Side-chain substitutions in a minibinder against ribosomal protein bS6

The starting design was a helical minibinder of 65 residues, modelled against small ribosomal subunit protein bS6.

Target sequence: MNNYELMVIYTPILSNDEFKAATKNLKKFITDNGGEIVGDNPWGLKSFAYPIDKKTTGLYYVLEFKAAPSFNSKLQIQMSRDESIMRTLLTALDKHAVAYNARKRNGESTNVKSNSLTENTEA

Starting binder: GYLEKAIALAAEIREKVRKMKGGFISEEVSRLYKEYRRNMAIAIDLNPSYEKYYPPPAEIFFPNQ

Predicted complex (target, then binder):
């Protein structure tokens, strides 16, 4: 199992419901194939410094997951079939990047339900 | 050092991504981004004040004007 970060830009034409459905389906595809979702950030509508596919905005989604390296090609094929995706980047993360992401997740913002277990808000 | 290398990698990534059409980003760009993330993470670990130079990951590829 390796750690990966996936960045996806969806067409801005998607409704909010369509965007939520697309990201849900992407996560389900990963988990159905033995992957584990580590975290995600639906950053939403963003402007670009330059046009992509003649558009200056897009719906930005970032996902960190664990999976076997053999899954990568299957994931890329699945995403290539989605006409709502304008651009993707799939990148392996080394241990330093994984540790940084984990630190930011814990210190940035999270819906942690187990404060008593991870009573680290003071630490 | 690690920060200077990360800055150079970010510049190289932005140039290559700017020239790409939509679709999947090349394996070369993916390797550069992995190195960028590694160098930036180490730089910040050694000197936390460097975090001010580290944009959110998405902005390296698709900077907001």

The binder's second helix ran across the target's strands and along a neighbouring helix. From it, R37 and R38 formed salt bridges with target E5 and D94, respectively, while A41 and I42 rested against target H96. Binder I44, E51 and Y54 gathered around target Y100. On one flank, the binder loop containing G23 and I25 made backbone hydrogen bonds with target T88. On the other, the binder's tail laid F61 and F62 on a largely hydrophobic surface.

Every structure and binding outcome here was computed, with nothing measured. Each candidate was made from the best design so far, called the baseline, and compared with it.

1. What S30->M + R38->G + I44->L did to predicted binding was weaken it. In the baseline, S30 hydrogen-bonded to the backbone of target L90, R38 paired with target D94, and I44 leaned on target Y100. The candidate could not be placed reliably. Methionine lacks serine's hydroxyl, and glycine gives up both charge and helix stability, so several causes were plausible.

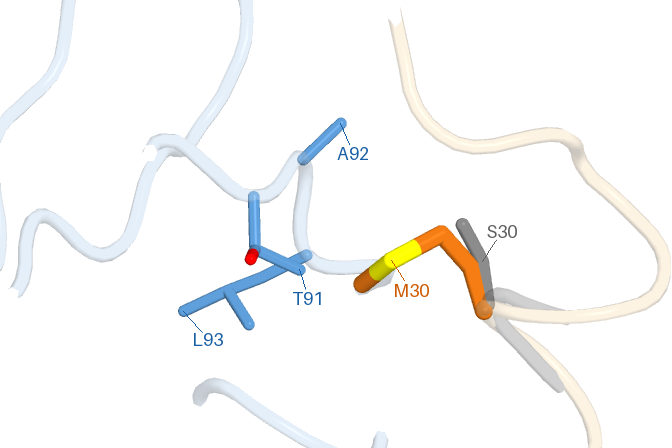
S30->M near target T91, A92 and L93, with the old binder overlaid on the new pose, the old side chain gray, the new one orange and target residues blue. Dashes in these pictures mark polar contacts in a single prediction; a bond that most other predictions lack is treated as absent in the text.

2. Carrying F24->E + R38->E + A58->Q, the binder formed a weaker predicted interaction than the baseline did. F24 had lain against target Q76 and S80, and A58 against target Y60. No dependable pose emerged, but replacing R38 with glutamate would put a negative charge beside target D94. Repulsion there was a reasonable suspect, although that substitution was not tested alone.

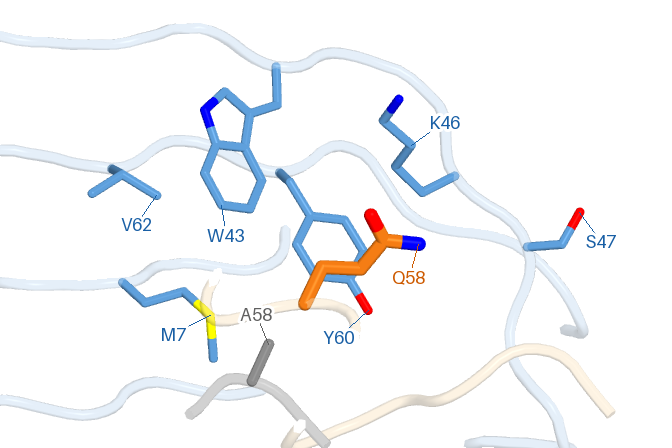
A58->Q with target M7, W43, K46, S47, Y60 and V62.

3. In comparison to the baseline, the binder carrying only F24->E showed essentially no change in predicted affinity. The ring's contacts with target Q76 and S80 gave way to a glancing contact with target R87, and binder R18 left target Y50. The ring thus seemed dispensable, which pointed to the other substitutions, or the combination, in candidate 2. The baseline kept F24.

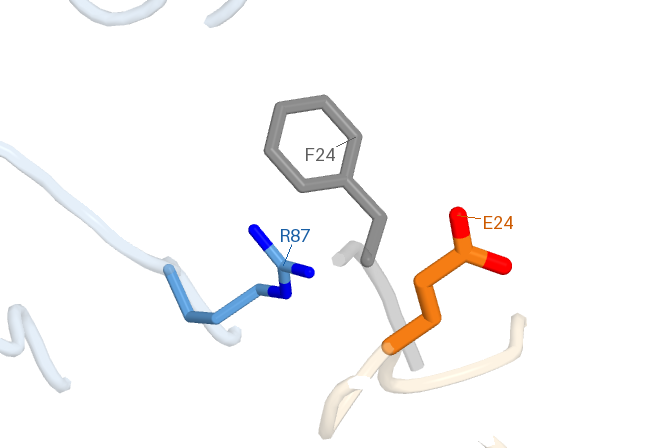
F24->E beside target R87, with the old binder overlaid on the new pose.

4. For binding to the target, V17->M + R38->P + F62->R was predicted to be harmful. V17 had only grazed the target, whereas F62 had nestled among target I9, F48, I52, Y60 and R87. The new pose was too uncertain to interpret. Proline would remove the salt bridge to target D94 and might distort the second helix, while arginine would bring charge to a mostly nonpolar patch.

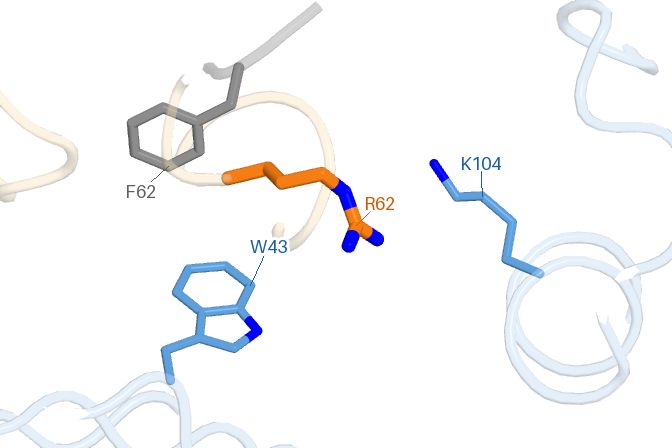
F62->R with target W43 and K104, the old binder superimposed on the new pose.

5. With I25->L + S30->F installed, the design was modelled as an inferior binder. I25 had fitted along target R87, T88 and L89, and the small S30 had bonded to the backbone of target L90. A phenyl ring cannot make that bond and may have crowded the strand. Without a trustworthy pose, or either substitution alone, the cause stayed open.

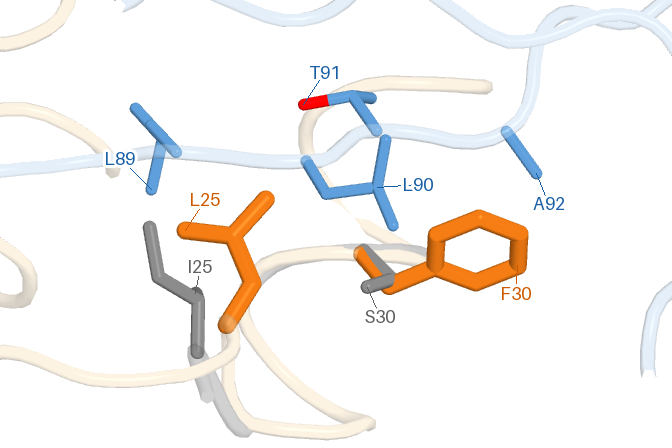
I25->L + S30->F near target L89, L90, T91 and A92, with the old binder overlaid on the new pose.

6. F62->P was flagged for a predicted affinity gain. Proline surrendered most of the ring's hydrophobic contacts but stayed against target F48 and made a backbone hydrogen bond to target R87. The binder shifted, its F61 backbone bonding to target Y60 and its P63 meeting target T56 and T57. Because proline restricts the backbone, it may have held the tail in a shape that fitted better overall. This candidate became the baseline.

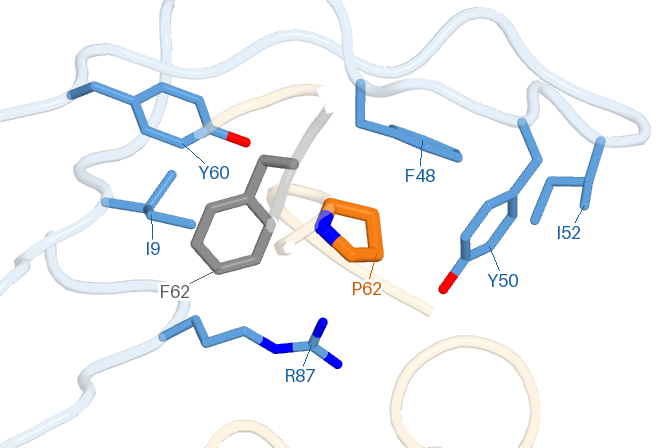
F62->P among target I9, F48, Y50, I52, Y60 and R87.

7. The predicted effect of R18->P was to weaken binding. R18, in the first helix, had rested on target Y50, whereas proline only brushed target R87. The pose moved, and the tail lost both the bond from P62 to target R87 and the contact of P63 with target T56. Proline lacks the amide hydrogen that helices rely on, so a local distortion may have spread.

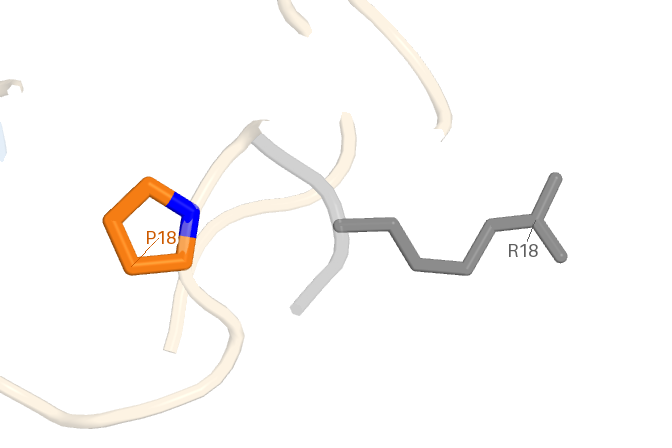
R18->P, with the old binder superimposed on the new pose and no target residue near enough to draw.

8. Carrying I25->E + F61->L + P62->V, the binder roughly matched the baseline in predicted strength. E25 hydrogen-bonded to target T88, L61 retained contact with target M7 and L89, and V62 met target Y60. In the altered pose, binder P63 gained a backbone bond with target A49, but the backbone bonds from binder positions 23, 61 and 62 disappeared. Gains and losses may have cancelled, and the baseline stood.

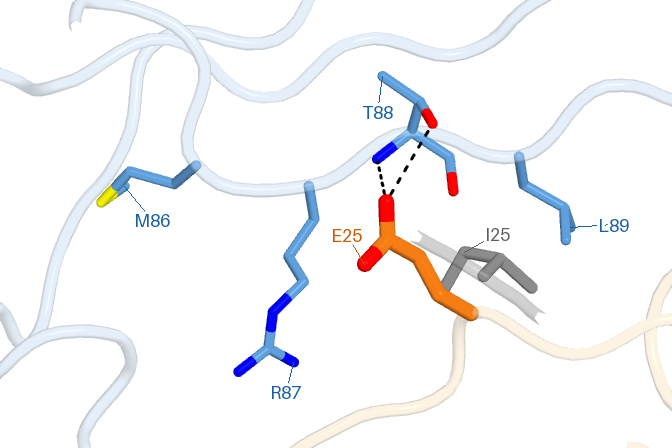
I25->E beside target M86, R87, T88 and L89.

9. Compared with the baseline, the binder carrying D45->A + P63->A + N64->H showed a loss of computed affinity. A45 gave up a salt bridge to target R103. P63 had fitted against target I9, T56, T57, G58 and M86, but alanine merely skimmed target F48 and A49. Binder residue 64 moved from target M86 to S47, and P62 lost its bond to target R87. A displaced tail was a plausible explanation.

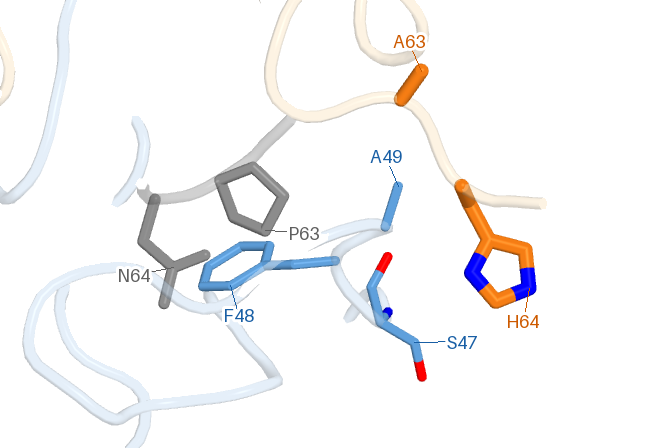
P63->A + N64->H near target S47, F48 and A49, with the old binder overlaid on the new pose.

10. For predicted binding, R37->D + A41->E + I44->T was very harmful. R37 had paired with target E5, touched target A97 and hydrogen-bonded to target N101, while A41 and I44 had met target H96 and Y100. The candidate had no reliable placement. Aspartate would be expected to repel target E5, and the other substitutions made a nonpolar helix face more polar.

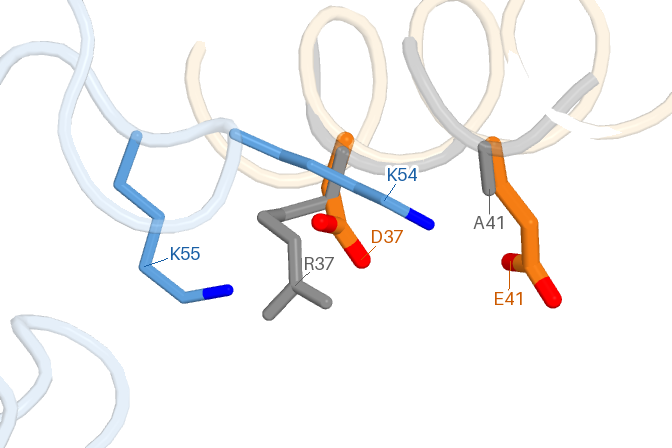
R37->D + A41->E with target K54 and K55, the old binder superimposed on the new pose.

11. With I42->D + A58->H + P62->Y installed, the design was predicted to be a far inferior binder. I42 had contacted target H96, A58 had sat against target K46 and Y60, and P62 had adjoined target F48. The new contacts could not be established. Charge in place of a hydrophobic contact, or bulky rings in a closely fitted tail, could have been responsible.

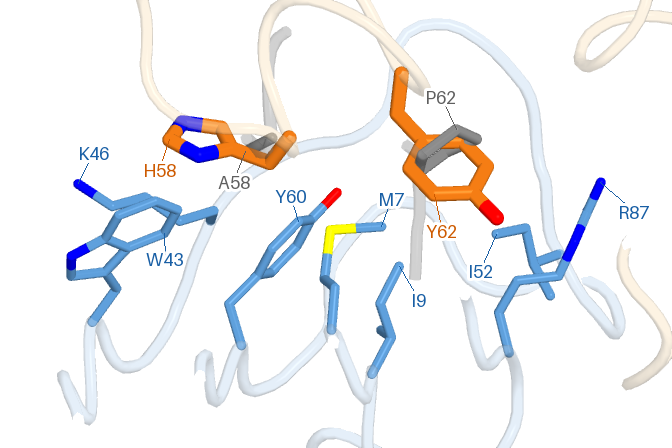
A58->H + P62->Y with target M7, I9, W43, K46, I52, Y60 and R87, the old binder overlaid on the new pose.

12. G23->K + D45->L was flagged for a large predicted affinity gain. K23 kept the backbone pairing with target T88, lay along target I85 and M86, and hydrogen-bonded to the backbone of target M79, S80 and D82. Lysine suits such a site, since its positive tip can reach carbonyls exposed at a helix end. Nearby, binder M20 gained a backbone bond to target R87. L45 lost the salt bridge to target R103 and scarcely reached it. The contacts suggested lysine as the contributor, without isolating it, and both substitutions entered the baseline.

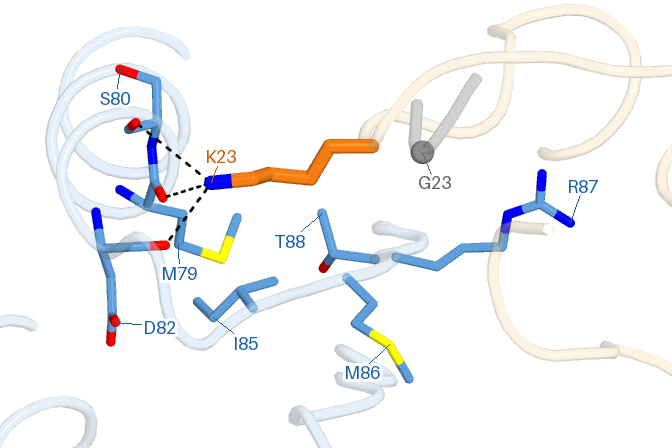
G23->K with target M79, S80, D82, I85, M86, R87 and T88.

13. What N64->Y did to modelled binding was weaken it sharply. Asparagine had tucked against target M86 and R87, while tyrosine made only marginal contact with the latter. Binder M20 lost its bond to target R87, and P56 left target W43, although S30 gained hydrogen bonding to target T91. The ring was perhaps too large for the space asparagine had occupied.

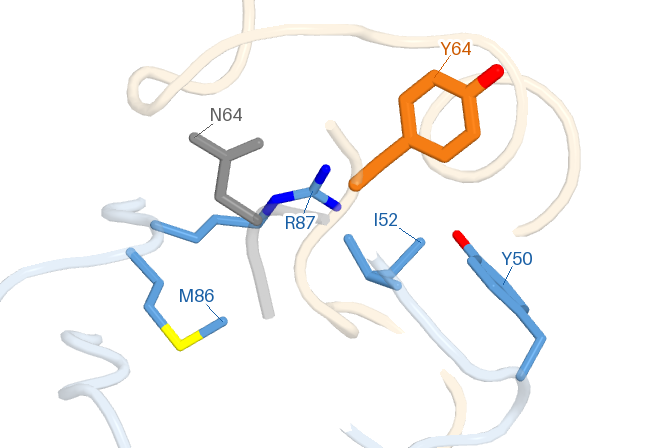
N64->Y near target Y50, I52, M86 and R87.

14. Carrying Y54->F, the binder formed a much weaker predicted interaction than the baseline did. Only a hydroxyl was removed, yet the residue no longer held steady contact with target Y100. Binder M40 met that ring instead, while F24 and I25 lost packing against target T88, and R37 against target A97. The hydroxyl had no identified bond to the target, so the contacts did not explain the size of the loss.

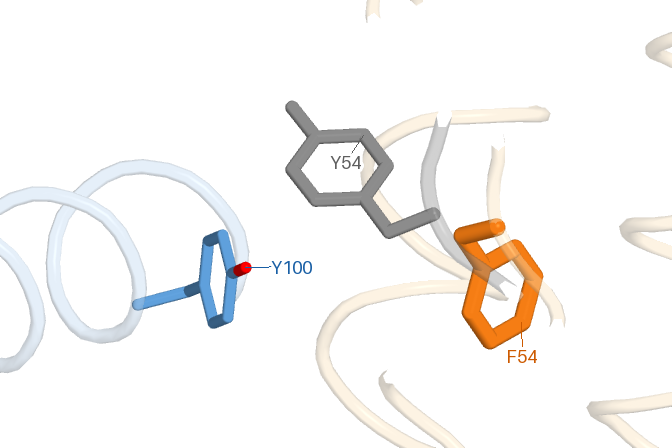
Y54->F beside target Y100.

15. Relative to the baseline, the binder carrying M20->E + K21->Q + F61->I showed a gain in predicted affinity. E20 preserved the backbone bond to target R87, and Q21 dropped lysine's faint contact with it. I61, like phenylalanine, covered target M7 and L89 and bonded through its backbone to target Y60, while binder P57 gained contact with target M7. These modest changes left the cause unclear, though a more negative loop may have suited target R87. All three substitutions were carried forward.

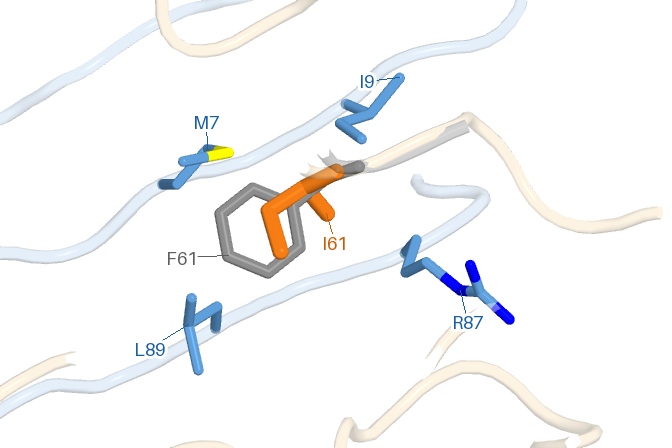
F61->I among target M7, I9, R87 and L89.

16. For binding to the target, L45->P + E51->N was computed to be very harmful. Position 45 remained at the fringe of target R103, but proline may have strained the second helix. N51 kept a hydrogen bond to target Y100 while losing glutamate's packing there and its salt bridge with target K104. Either substitution could have contributed.

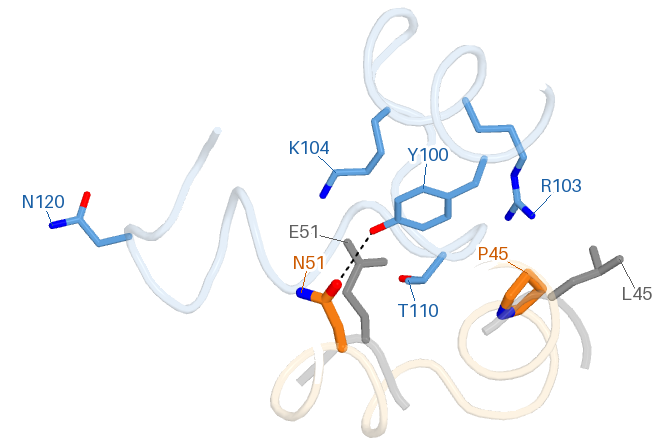
L45->P + E51->N with target Y100, R103, K104, T110 and N120.

17. With K23->G + I44->L + P62->F installed, the design was modelled as a far poorer binder. Glycine lost all of lysine's hydrogen bonds to the target, and in the shifted pose binder E20 and F24 lost contacts too. L44 still met target Y100, and F62 regained its broad hydrophobic footprint. The reversions at 23 and 62 were the likelier causes, in keeping with candidates 12 and 6.

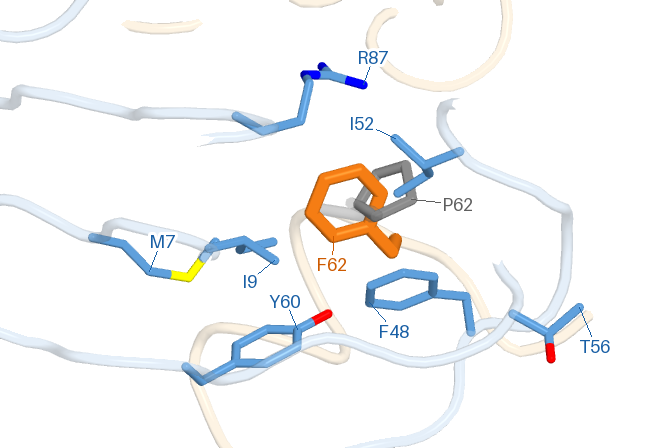
P62->F among target M7, I9, F48, I52, T56, Y60 and R87.

The best design overall was candidate 15, predicted to bind far better than the start. It carried M20->E + K21->Q + G23->K + D45->L + F61->I + F62->P.

Final binder: GYLEKAIALAAEIREKVRKEQGKFISEEVSRLYKEYRRNMAIAILLNPSYEKYYPPPAEIIPPNQ

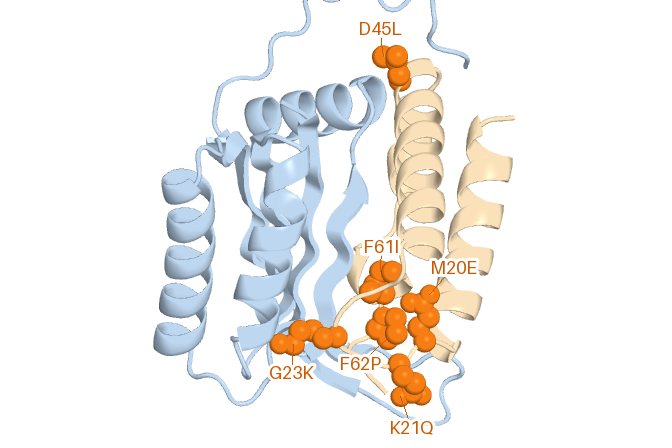
The whole final complex, with the target pale blue, the binder pale orange and side chains that differ from the start as orange spheres.

Taken together, the predictions favored a second helix with arginines at 37 and 38 facing target E5 and D94, a small hydrogen-bonding residue at 30, and nonpolar side chains at 41, 42 and 44 against target H96 and Y100. They also favored glutamate at 51 near target K104, and lysine at 23 reaching the target backbone around M79 to D82. These preferences came from grouped substitutions and were therefore less certain than those for tyrosine over phenylalanine at 54, proline over phenylalanine at 62, and asparagine over tyrosine at 64.

In the binder's tail, the predictions favored a hydrophobic residue at 61 over target M7 and L89, followed by compact prolines at 62 and 63. The ring at 24 and the salt bridge from 45 appeared dispensable. The changes to avoid were prolines within the binder's helices, acidic residues at 37, 38, 41 or 42, and bulky side chains at 30, 58, 62 or 64.